# Nanobody variants against RNA 2',3'-cyclic phosphodiesterase

The target was RNA 2',3'-cyclic phosphodiesterase: MRCFIAVDIPERVKKEVMRATERARRSHRDLKWVEEENLHITLKFLGEVEKEKIEKVKRVLDMITRAEAPFNLTTSDFGTFPKRGALRVFWLGIEGDLEEIKRLQERIDRELLKIGFDKEDREFTPHLTLARAKRYSRERVSLEDLDLDSVSGRSFRINEVILYESILRPEGPLYRKISVFKLRGR

The starting nanobody, numbered sequentially along its chain, was: QVQLQESGGGLVQAGDSLRLSCTTSGSDFSSLIFGWFRQAPGEEREFGASIKRLGGTDYADSVKGRFTISRDNAKNTVYLQMNSLKAEDTAVYYCAADDVPFVVDGDDYYYWGQGTQVTVSS

The two are predicted to dock like this:
């Protein structure tokens, strides 16, 4: 099964993000918009995970989360890649306890290496993906074209790490929680 | 701007091997991650294999142990070695690449080739 590890966004923050992007979502249907229920912050993508290996992943996450304390995040400014011109990825930036989430991600990456997962070779920058450009769009959309309200400064607590299954469907991915792990450290 | 060109497709018999190539131009090859996807007639495109910048690989269960993805940075080429081919492997095979410098949703690649047909007769 295709799996990833993430932290969730509270429902109230998801609704604020949807409200802030409502006009842009209506006006730019040529982008692949992330659905409200699918909003999350990815810590590590695992790829194809065998049934037996899932139990090893669960044990690793249980071990890590027993030792890690809950922490606070705050929504920041919208961003894109590339920074200028036609966007390929559109996101909401994340601030707050950045050292804590980076250490959590580093520990997950390091411990999963021990059970046969590859080390992540891309930079970890916590963010909330909102949309991606479709593969071959005639229209070029930039950040300036998006009619957005501000949603920066919304604080929330991270109490859990989630192991997700990603199920590919024609209308977009379906994410199912395999397991939820509470942060129990001090 | 990245351009991808697949080659090596064709008609083979069940049990045969085939090697696909994906040649890359327009960007620094070593900065790219690559995937091979396939689409059978009337079906959705499905993940086959991927390779990271440092050589880490991932395979769909349906091809694991039979297919091998590899990259040759000196030739700007990605390969898919397909062994023990089955009729079920009949599809158009697409090379895909991505150069986003941070983690985004896992199986979503930005650059795509036009595909090469592989047909496996029983």
């Amino acid at each position: 099964m295709r799996c990833f590890i993430a932290v969730d966004i509270p429902e109230r923050v998801k609704k604020e993000v949807m409200r802030a992007t409502e006009r842009a979502r209506r006006s730019h249907r040529d982008l692949k918009w992330v659905e409200e229920e699918n909003l999350h912050i990815t810590l590590k993508f695992l790829g194809e995970v065998e049934k037996e290996k899932i139990e090893k992943v669960k044990r690793v996450l249980d071990m890590i989360t027993r030792a890690e304390a809950p922490f606070n995040l705050t929504t920041s400014d919208f961003g894109t890649f590339p920074k200028r011109g036609a966007l390929r990825v559109f996101w909401l930036g994340i601030e707050g306890d950045l050292e804590e989430i980076k250490r959590l991600q580093e520990r997950i990456d390091r411990e999963l290496l021990k059970i046969g997962f590859d080390k992540e070779d891309r930079e970890f920058t916590p963010h909330l993906t909102l949309a991606r450009a479709k593969r071959y769009s005639r229209e070029r959309v930039s950040l300036e074209d998006l009619d957005l309200d501000s949603v920066s400064g919304r604080s929330f607590r991270i109490n859990e790490v989630i192991l997700y299954e990603s199920i590919l469907r024609p209308e977009g991915p379906l994410y199912r929680k395999i397991s939820v792990f509470k942060l129990r450290g001090r | 701007q990245v351009q991808l060109q697949e080659s090596g497709g064709g008609l083979v018999q069940a049990g045969d091997s085939l090697r696909l190539s994906c040649t890359t131009s327009g960007s620094d090859f070593s900065s790219l991650i690559f995937g091979w996807f396939r689409q059978a007639p009337g079906e959705e495109r499905e993940f086959g294999a991927s390779i990271k910048r440092l050589g880490g690989t991932d395979y769909a269960d349906s091809v694991k142990g039979r297919f091998t993805i590899s990259r040759d940075n000196a030739k700007n080429t990605v390969y898919l070695q397909m062994n023990s081919l089955k009729a079920e492997d009949t599809a158009v095979y697409y090379c895909a690449a991505d150069d986003v410098p941070f983690v985004v949703d896992g199986d979503d690649y930005y650059y795509w080739g036009q595909g090469t047909q592989v047909t496996v007769s029983s």

All structures and effects described here came from computational prediction rather than measurement.

## 1. K52H/G106V

In the starting design, our first reference, CDR2 residue K52 lay against target D118, and G106 in CDR3 grazed target F45. Here the pair lowered predicted binding. The variant had no reliable placement. Histidine is shorter and mostly neutral, so it may have suited the aspartate less well, but valine could also have crowded the loop.

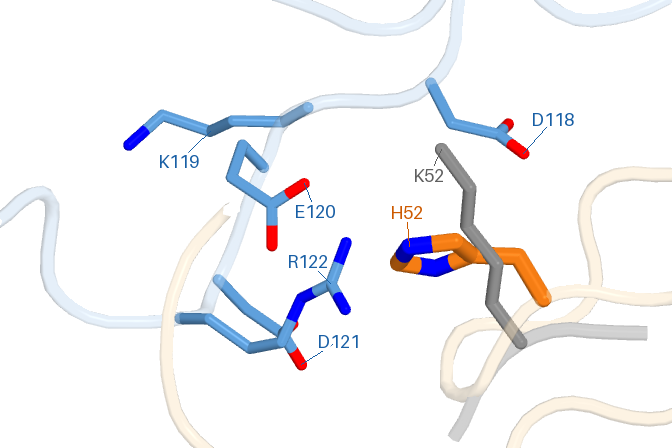
K52H beside target D118 to R122, with the old side chain gray, the new one orange and target residues blue. Throughout, dashed lines are the polar contacts of just the one model drawn; the text goes by what most predictions agree on, which may be fewer bonds.

## 2. V100S/V103I

In CDR3, V100 rested on target F81, while V103 met target E120 and made a backbone hydrogen bond to H127. Relative to the reference, these mutations weakened the modelled association. Both side chains kept their partners. The H127 bond disappeared, but binder R53 and F102 gained contacts with target R122, so the contacts offered no clear explanation.

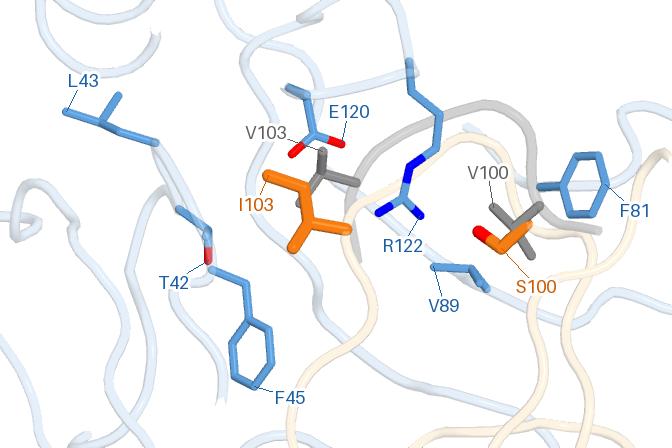
V103I and V100S near target T42, L43, F81 and E120.

## 3. V103I/V104I/D105P

V103 contacted target E120 and H127, V104 leaned on target R132, and D105 skirted target H40, T42, R132 and Y175. Following these mutations, the nanobody was predicted to bind about as strongly as before, and the reference stayed. I103 spread across target T42, L43, E120 and F124 and bonded to the E123 backbone. P105 reached target F4, while I104 made only glancing contacts. Gains and losses may have cancelled.

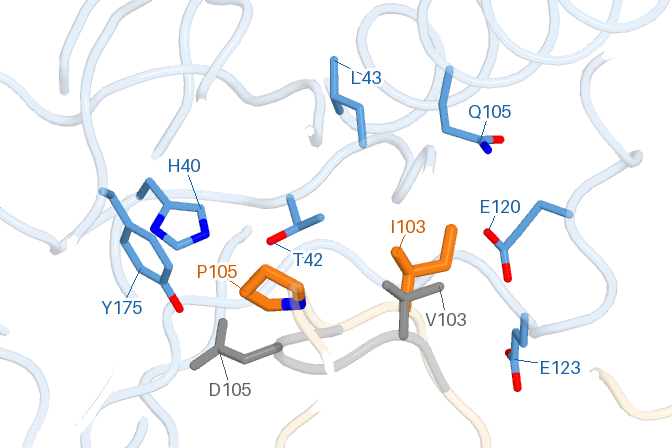
V103I and D105P near target H40, T42, L43, E120 and Y175.

## 4. K52R/D105I

K52 lay against target D118, and D105 sat loosely by target H40, T42, R132 and Y175. Here the two mutations reduced computed binding, leaving the pose uncertain. Arginine preserved the charge, so I suspected the branched, nonpolar isoleucine among those polar groups, though neither was tested alone.

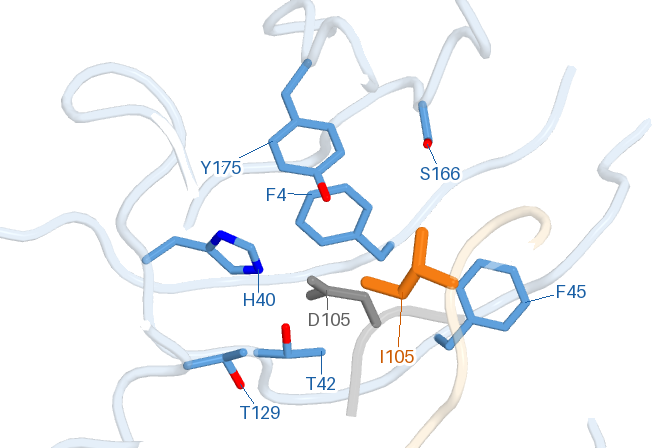
D105I near target F4, H40, T42, S166 and Y175.

## 5. V103I/D105G/Y110F

V103 touched target E120 and H127, D105 was only lightly engaged, and Y110 rested on target R88. Relative to the reference, this combination strengthened the predicted association and became the new reference. I103 contacted target T42, E120, R122 and F124, with a backbone bond to E123. F110 extended from target R88 to A133 and R135, G105 merely brushed R132, and binder D107 picked up target F45. Broader packing plausibly helped, but the credit belonged to the set.

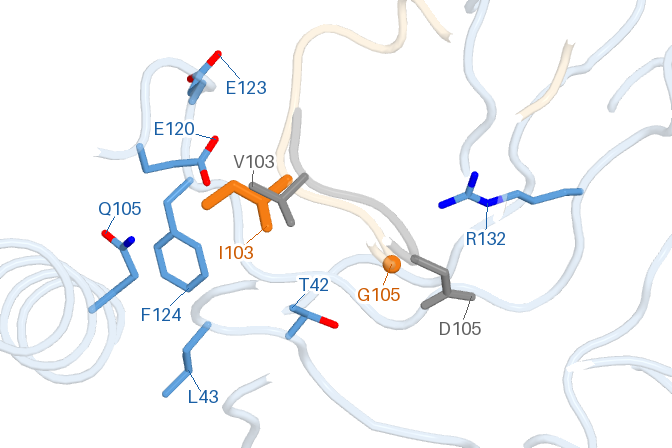
V103I and D105G near target T42, L43, E120, F124 and R132.

## 6. K52R/I103L/F110S

K52 now formed a salt bridge with target D118, I103 nestled among target T42, E120, R122 and F124, and F110 covered target R88, A133 and R135. Following these mutations, the nanobody was expected to bind more weakly. R52 kept the bridge. L103 reached target L43 and H127 but gave up T42, F124 and the E123 bond, and S110 offered only a hydrogen bond to target R132. Lost packing at either site was a likely cause.

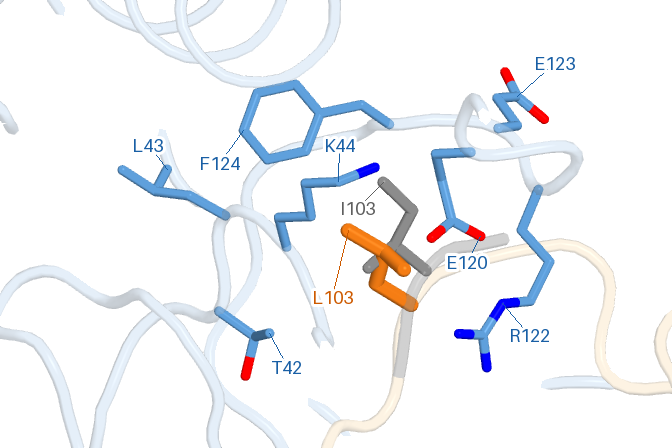
I103L near target T42, L43, E120, R122 and F124.

## 7. G56N/D99T/F110Y

G56 in CDR2 just reached target D118, D99 paired with target R88, and F110 lay across target R88, A133 and R135. Here the mutations sharply lowered predicted binding, and no dependable pose emerged. Tyrosine had been accommodated in the starting design, which pointed toward the lost charge at 99 or the added bulk at 56.

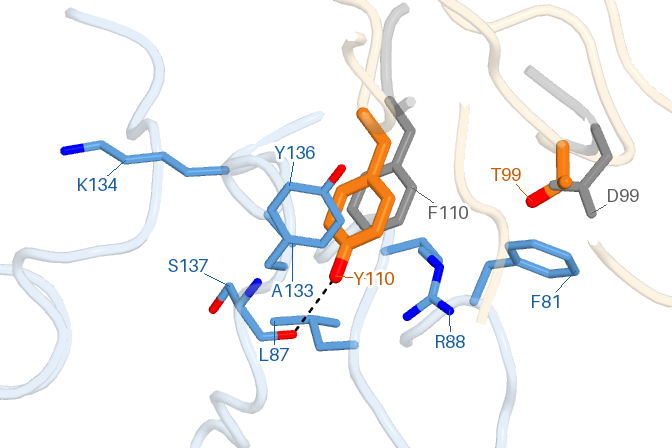
F110Y and D99T near target F81, R88 and A133.

## 8. R53G/D99T/V104I

R53 in CDR2 sat near the like-charged target R122, D99 bridged to target R88, and V104 lightly touched target T42, R122, H127 and R132. Relative to the reference, the modelled association was far weaker, with no settled placement. I104 had appeared in a neutral variant, whereas D99T had now accompanied two large losses. The R88 bridge probably mattered, although G53 could have contributed.

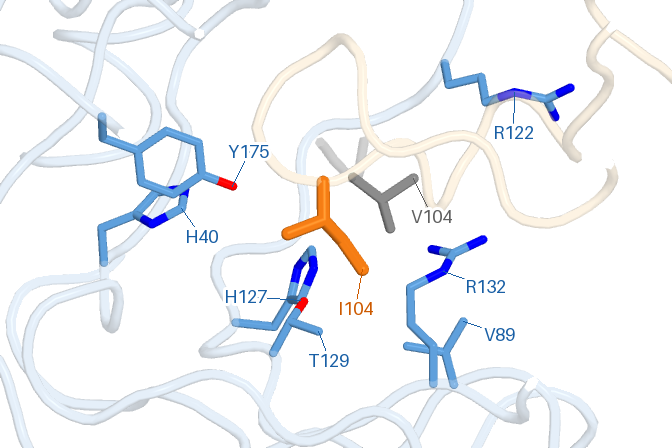
V104I near target R122, H127, T129 and R132.

## 9. R53P/G106S

R53 faced the positive charge of target R122, and G106 grazed target F45. Following this pair, the nanobody was predicted to bind much more weakly and could not be placed reliably. Both mutations restrict backbone freedom, but the old contacts did not explain the loss.

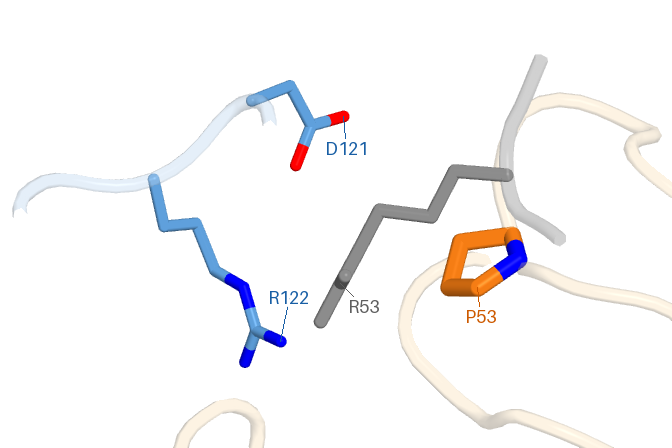
R53P beside target D121 and R122.

## 10. P101N/F102G/G106E

P101 lay on target F81, F102 sat against target F81, V89 and H127, and G106 skimmed target F45. Here computed binding fell steeply, and the pose became uncertain. Removing both rings probably left this largely hydrophobic patch uncovered and loosened CDR3, with the new glutamate a possible further burden.

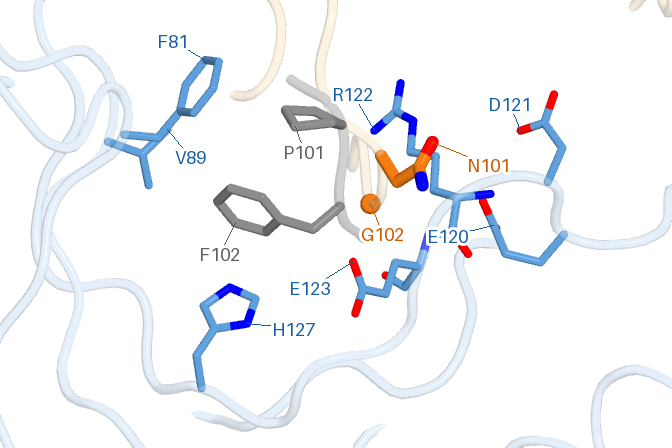
F102G and P101N, laid onto the reference pose, near target F81, V89 and H127.

## 11. D98W/D107Y

In CDR3, D98 formed salt bridges with target R88 and R132, while D107 paired with target R2 and touched F45. Relative to the reference, these mutations greatly weakened the predicted association. No trustworthy pose remained. Large neutral rings presumably could not replace carboxylates facing arginines.

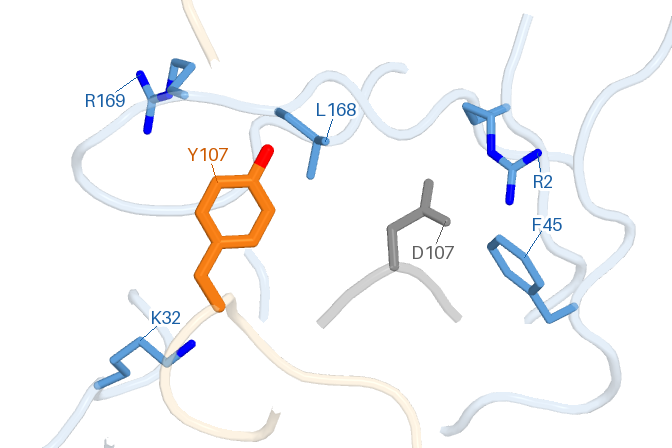
D107Y, laid onto the reference pose, near target R2, K32, F45 and L168.

## 12. R53D/V104E/F110N

R53 was close to target R122, V104 loosely met target T42, R122, H127 and R132, and F110 covered target R88, A133 and R135. Following these mutations, the nanobody was expected to bind far more weakly.

The new polar contacts looked attractive: E104 bonded to target H127, T129 and R132, and N110 also bonded to R132. However, D53 now faced the like-charged target D121, the F110 packing was gone, and binder D98 and I103 lost their bonds to target R88 and E123. Burying polar groups costs hydration, which the new bonds may not have repaid.

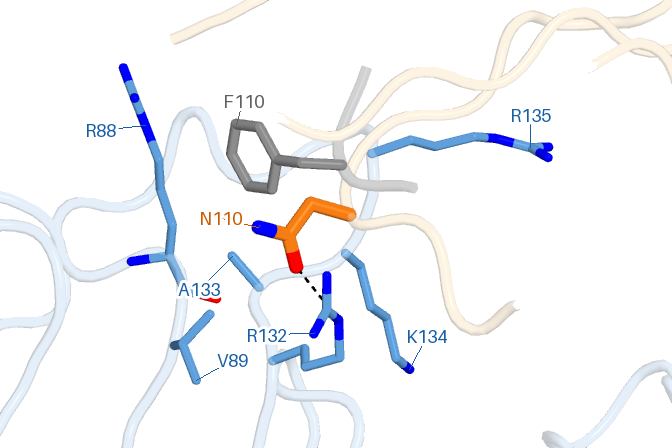
F110N near target R88, R132, A133 and R135.

## 13. D108Q/Y109Q/F110Q

D108 bridged target K32 and R132, Y109 had no consistent partner, and F110 lay on target R88, A133 and R135. Here the glutamines markedly lowered predicted binding, leaving no credible placement. They offered neither the negative charge nor the flat aromatic surface that seemed to suit this basic region.

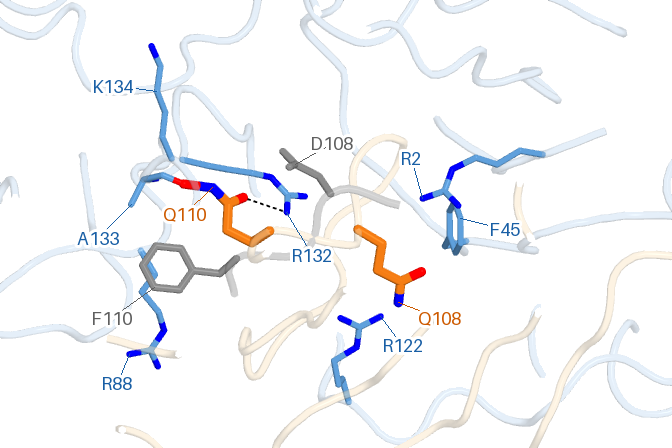
F110Q and D108Q near target R88, R132 and A133.

## 14. V100S/G105D/G106S

V100 rested on target F81, while G105 and G106 only brushed target R132 and F45, respectively. Relative to the reference, the modelled association strengthened, and this variant became the reference.

The restored D105 now settled against target F4, hydrogen-bonded to H40, T42 and Y175, bridged to R132 and reached S166 through a backbone bond. S106 met target P173, and S100 made a backbone bond to target R122. Binder F102 traded target F81 for W91 and R122, while D98 lost target R132 and I103 lost its E123 bond. The same aspartate had been only loosely engaged at the start, so the surrounding mutations probably reseated the loop. Both serines had appeared in weaker variants, another sign that context mattered.

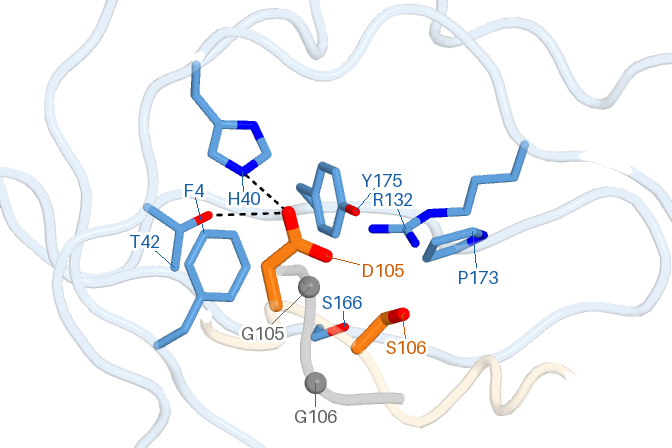
G105D and G106S near target H40, T42, R132, P173 and Y175.

## 15. R53G/P101Y/I103R

R53 now bridged to target D121 while lying against R122, P101 touched target F81, and I103 fitted among target L43, K44, E120 and F124. Following these mutations, the nanobody was predicted to bind far more weakly, without a defined pose. A long, charged arginine may have fitted poorly where isoleucine had packed, and losing P101 may have altered the loop's shape.

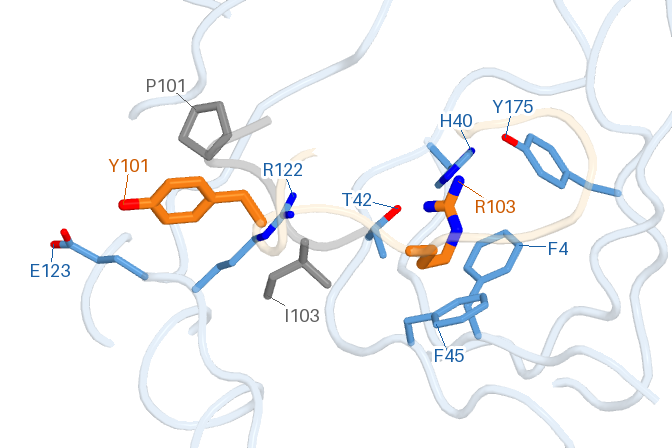
I103R and P101Y, laid onto the reference pose, near target T42, F45, R122 and E123.

## 16. I33V/R53P/I103A

I33 in CDR1 grazed target R122, R53 engaged target D121 and R122, and I103 contacted target L43, K44, E120 and F124. Here computed binding dropped heavily, and the placement was unreliable. Alanine probably left much of the isoleucine's site empty, though its effect was not isolated.

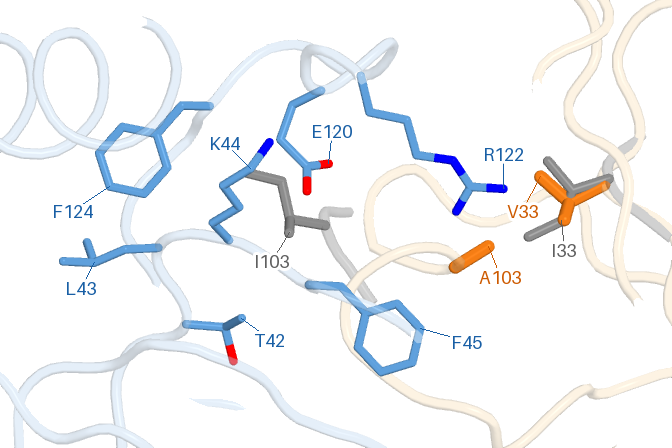
I103A and I33V, laid onto the reference pose, near target L43, K44, E120, R122 and F124.

## 17. D99S/F102V/D107Y

D99 and D107 paired with target R88 and R2, respectively. F102 lay against target V89, W91 and H127, its backbone bonded to R122. Relative to the reference, the predicted association weakened greatly, and no convincing pose was found. Losing the acids and the aromatic ring probably removed anchors, consistent with earlier variants that stripped these positions.

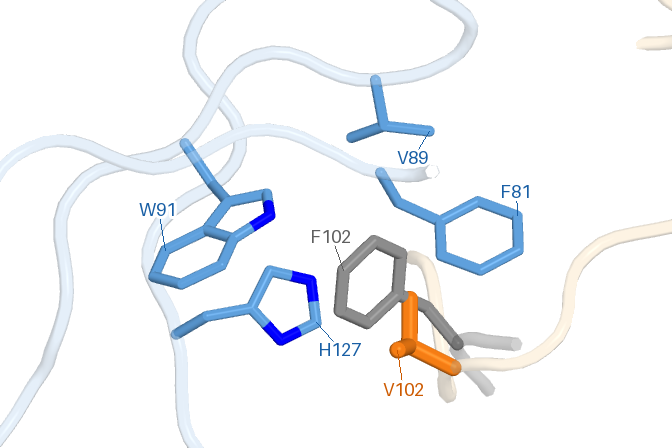
F102V near target F81, V89, W91 and H127.

## 18. R53P/F102W

R53 bridged to target D121 beside the like-charged R122, and F102 contacted target V89, W91, H127 and R122. Following this pair, the nanobody was predicted to bind more strongly, and both mutations were kept. W102 retained target V89, H127 and the R122 backbone bond, and gained F81 in place of W91. P53 had no lasting target contact. The larger ring may have covered the patch better, while proline removed a repulsion along with a bridge. Since R53P had also accompanied two large losses, it could not be called helpful on its own.

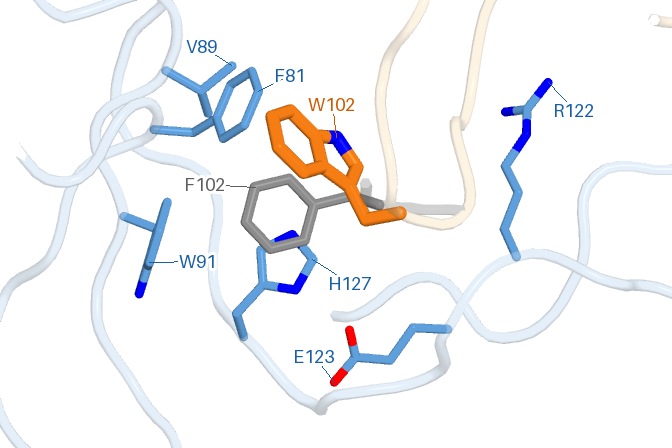
F102W near target F81, V89, W91, R122 and H127.

## The final design and what the target favored

The last variant was the best overall, with a confidently modelled interface and far stronger predicted binding than the start. It carried R53P/V100S/F102W/V103I/G106S/Y110F.

Final sequence: QVQLQESGGGLVQAGDSLRLSCTTSGSDFSSLIFGWFRQAPGEEREFGASIKPLGGTDYADSVKGRFTISRDNAKNTVYLQMNSLKAEDTAVYYCAADDSPWIVDSDDYFYWGQGTQVTVSS

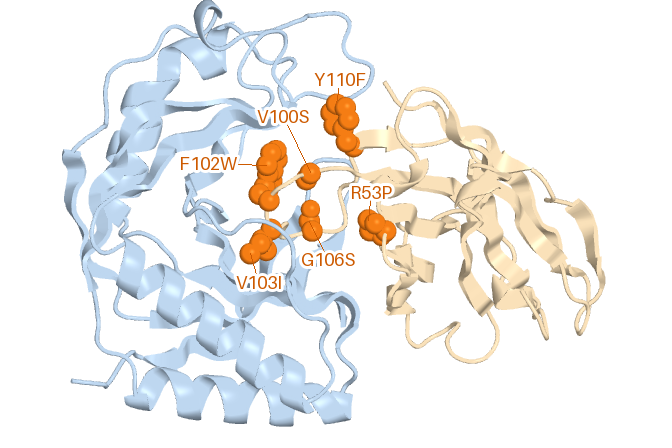
The final complex, with the target pale blue, the binder pale orange and side chains that differ from the start as orange spheres.

The predictions favored a CDR3 that combined fitted hydrophobic side chains with well-placed acids. The packing came chiefly from P101 on target F81, a large aromatic at 102 against target F81, V89 and H127, isoleucine at 103 by target L43, K44, E120 and F124, and phenylalanine at 110 over target R88 and R135. Binder V104 added contacts with target F45 and R122.

Among the acids, binder D99 paired with target R88, D58 and D107 with target R2, and D108 with target K32. D105 occupied the polar site around target H40, T42, R132 and Y175, with the small S106 beside it. At the edge, binder K52 and K64 complemented target D118 and E50.

The predictions disfavored variants that neutralized the acids at 98, 99, 107 or 108, shrank 102, put alanine or arginine at 103, or replaced the ring at 110 with a polar side chain. Because every variant combined mutations, these preferences were inferences, best followed with the whole loop in mind.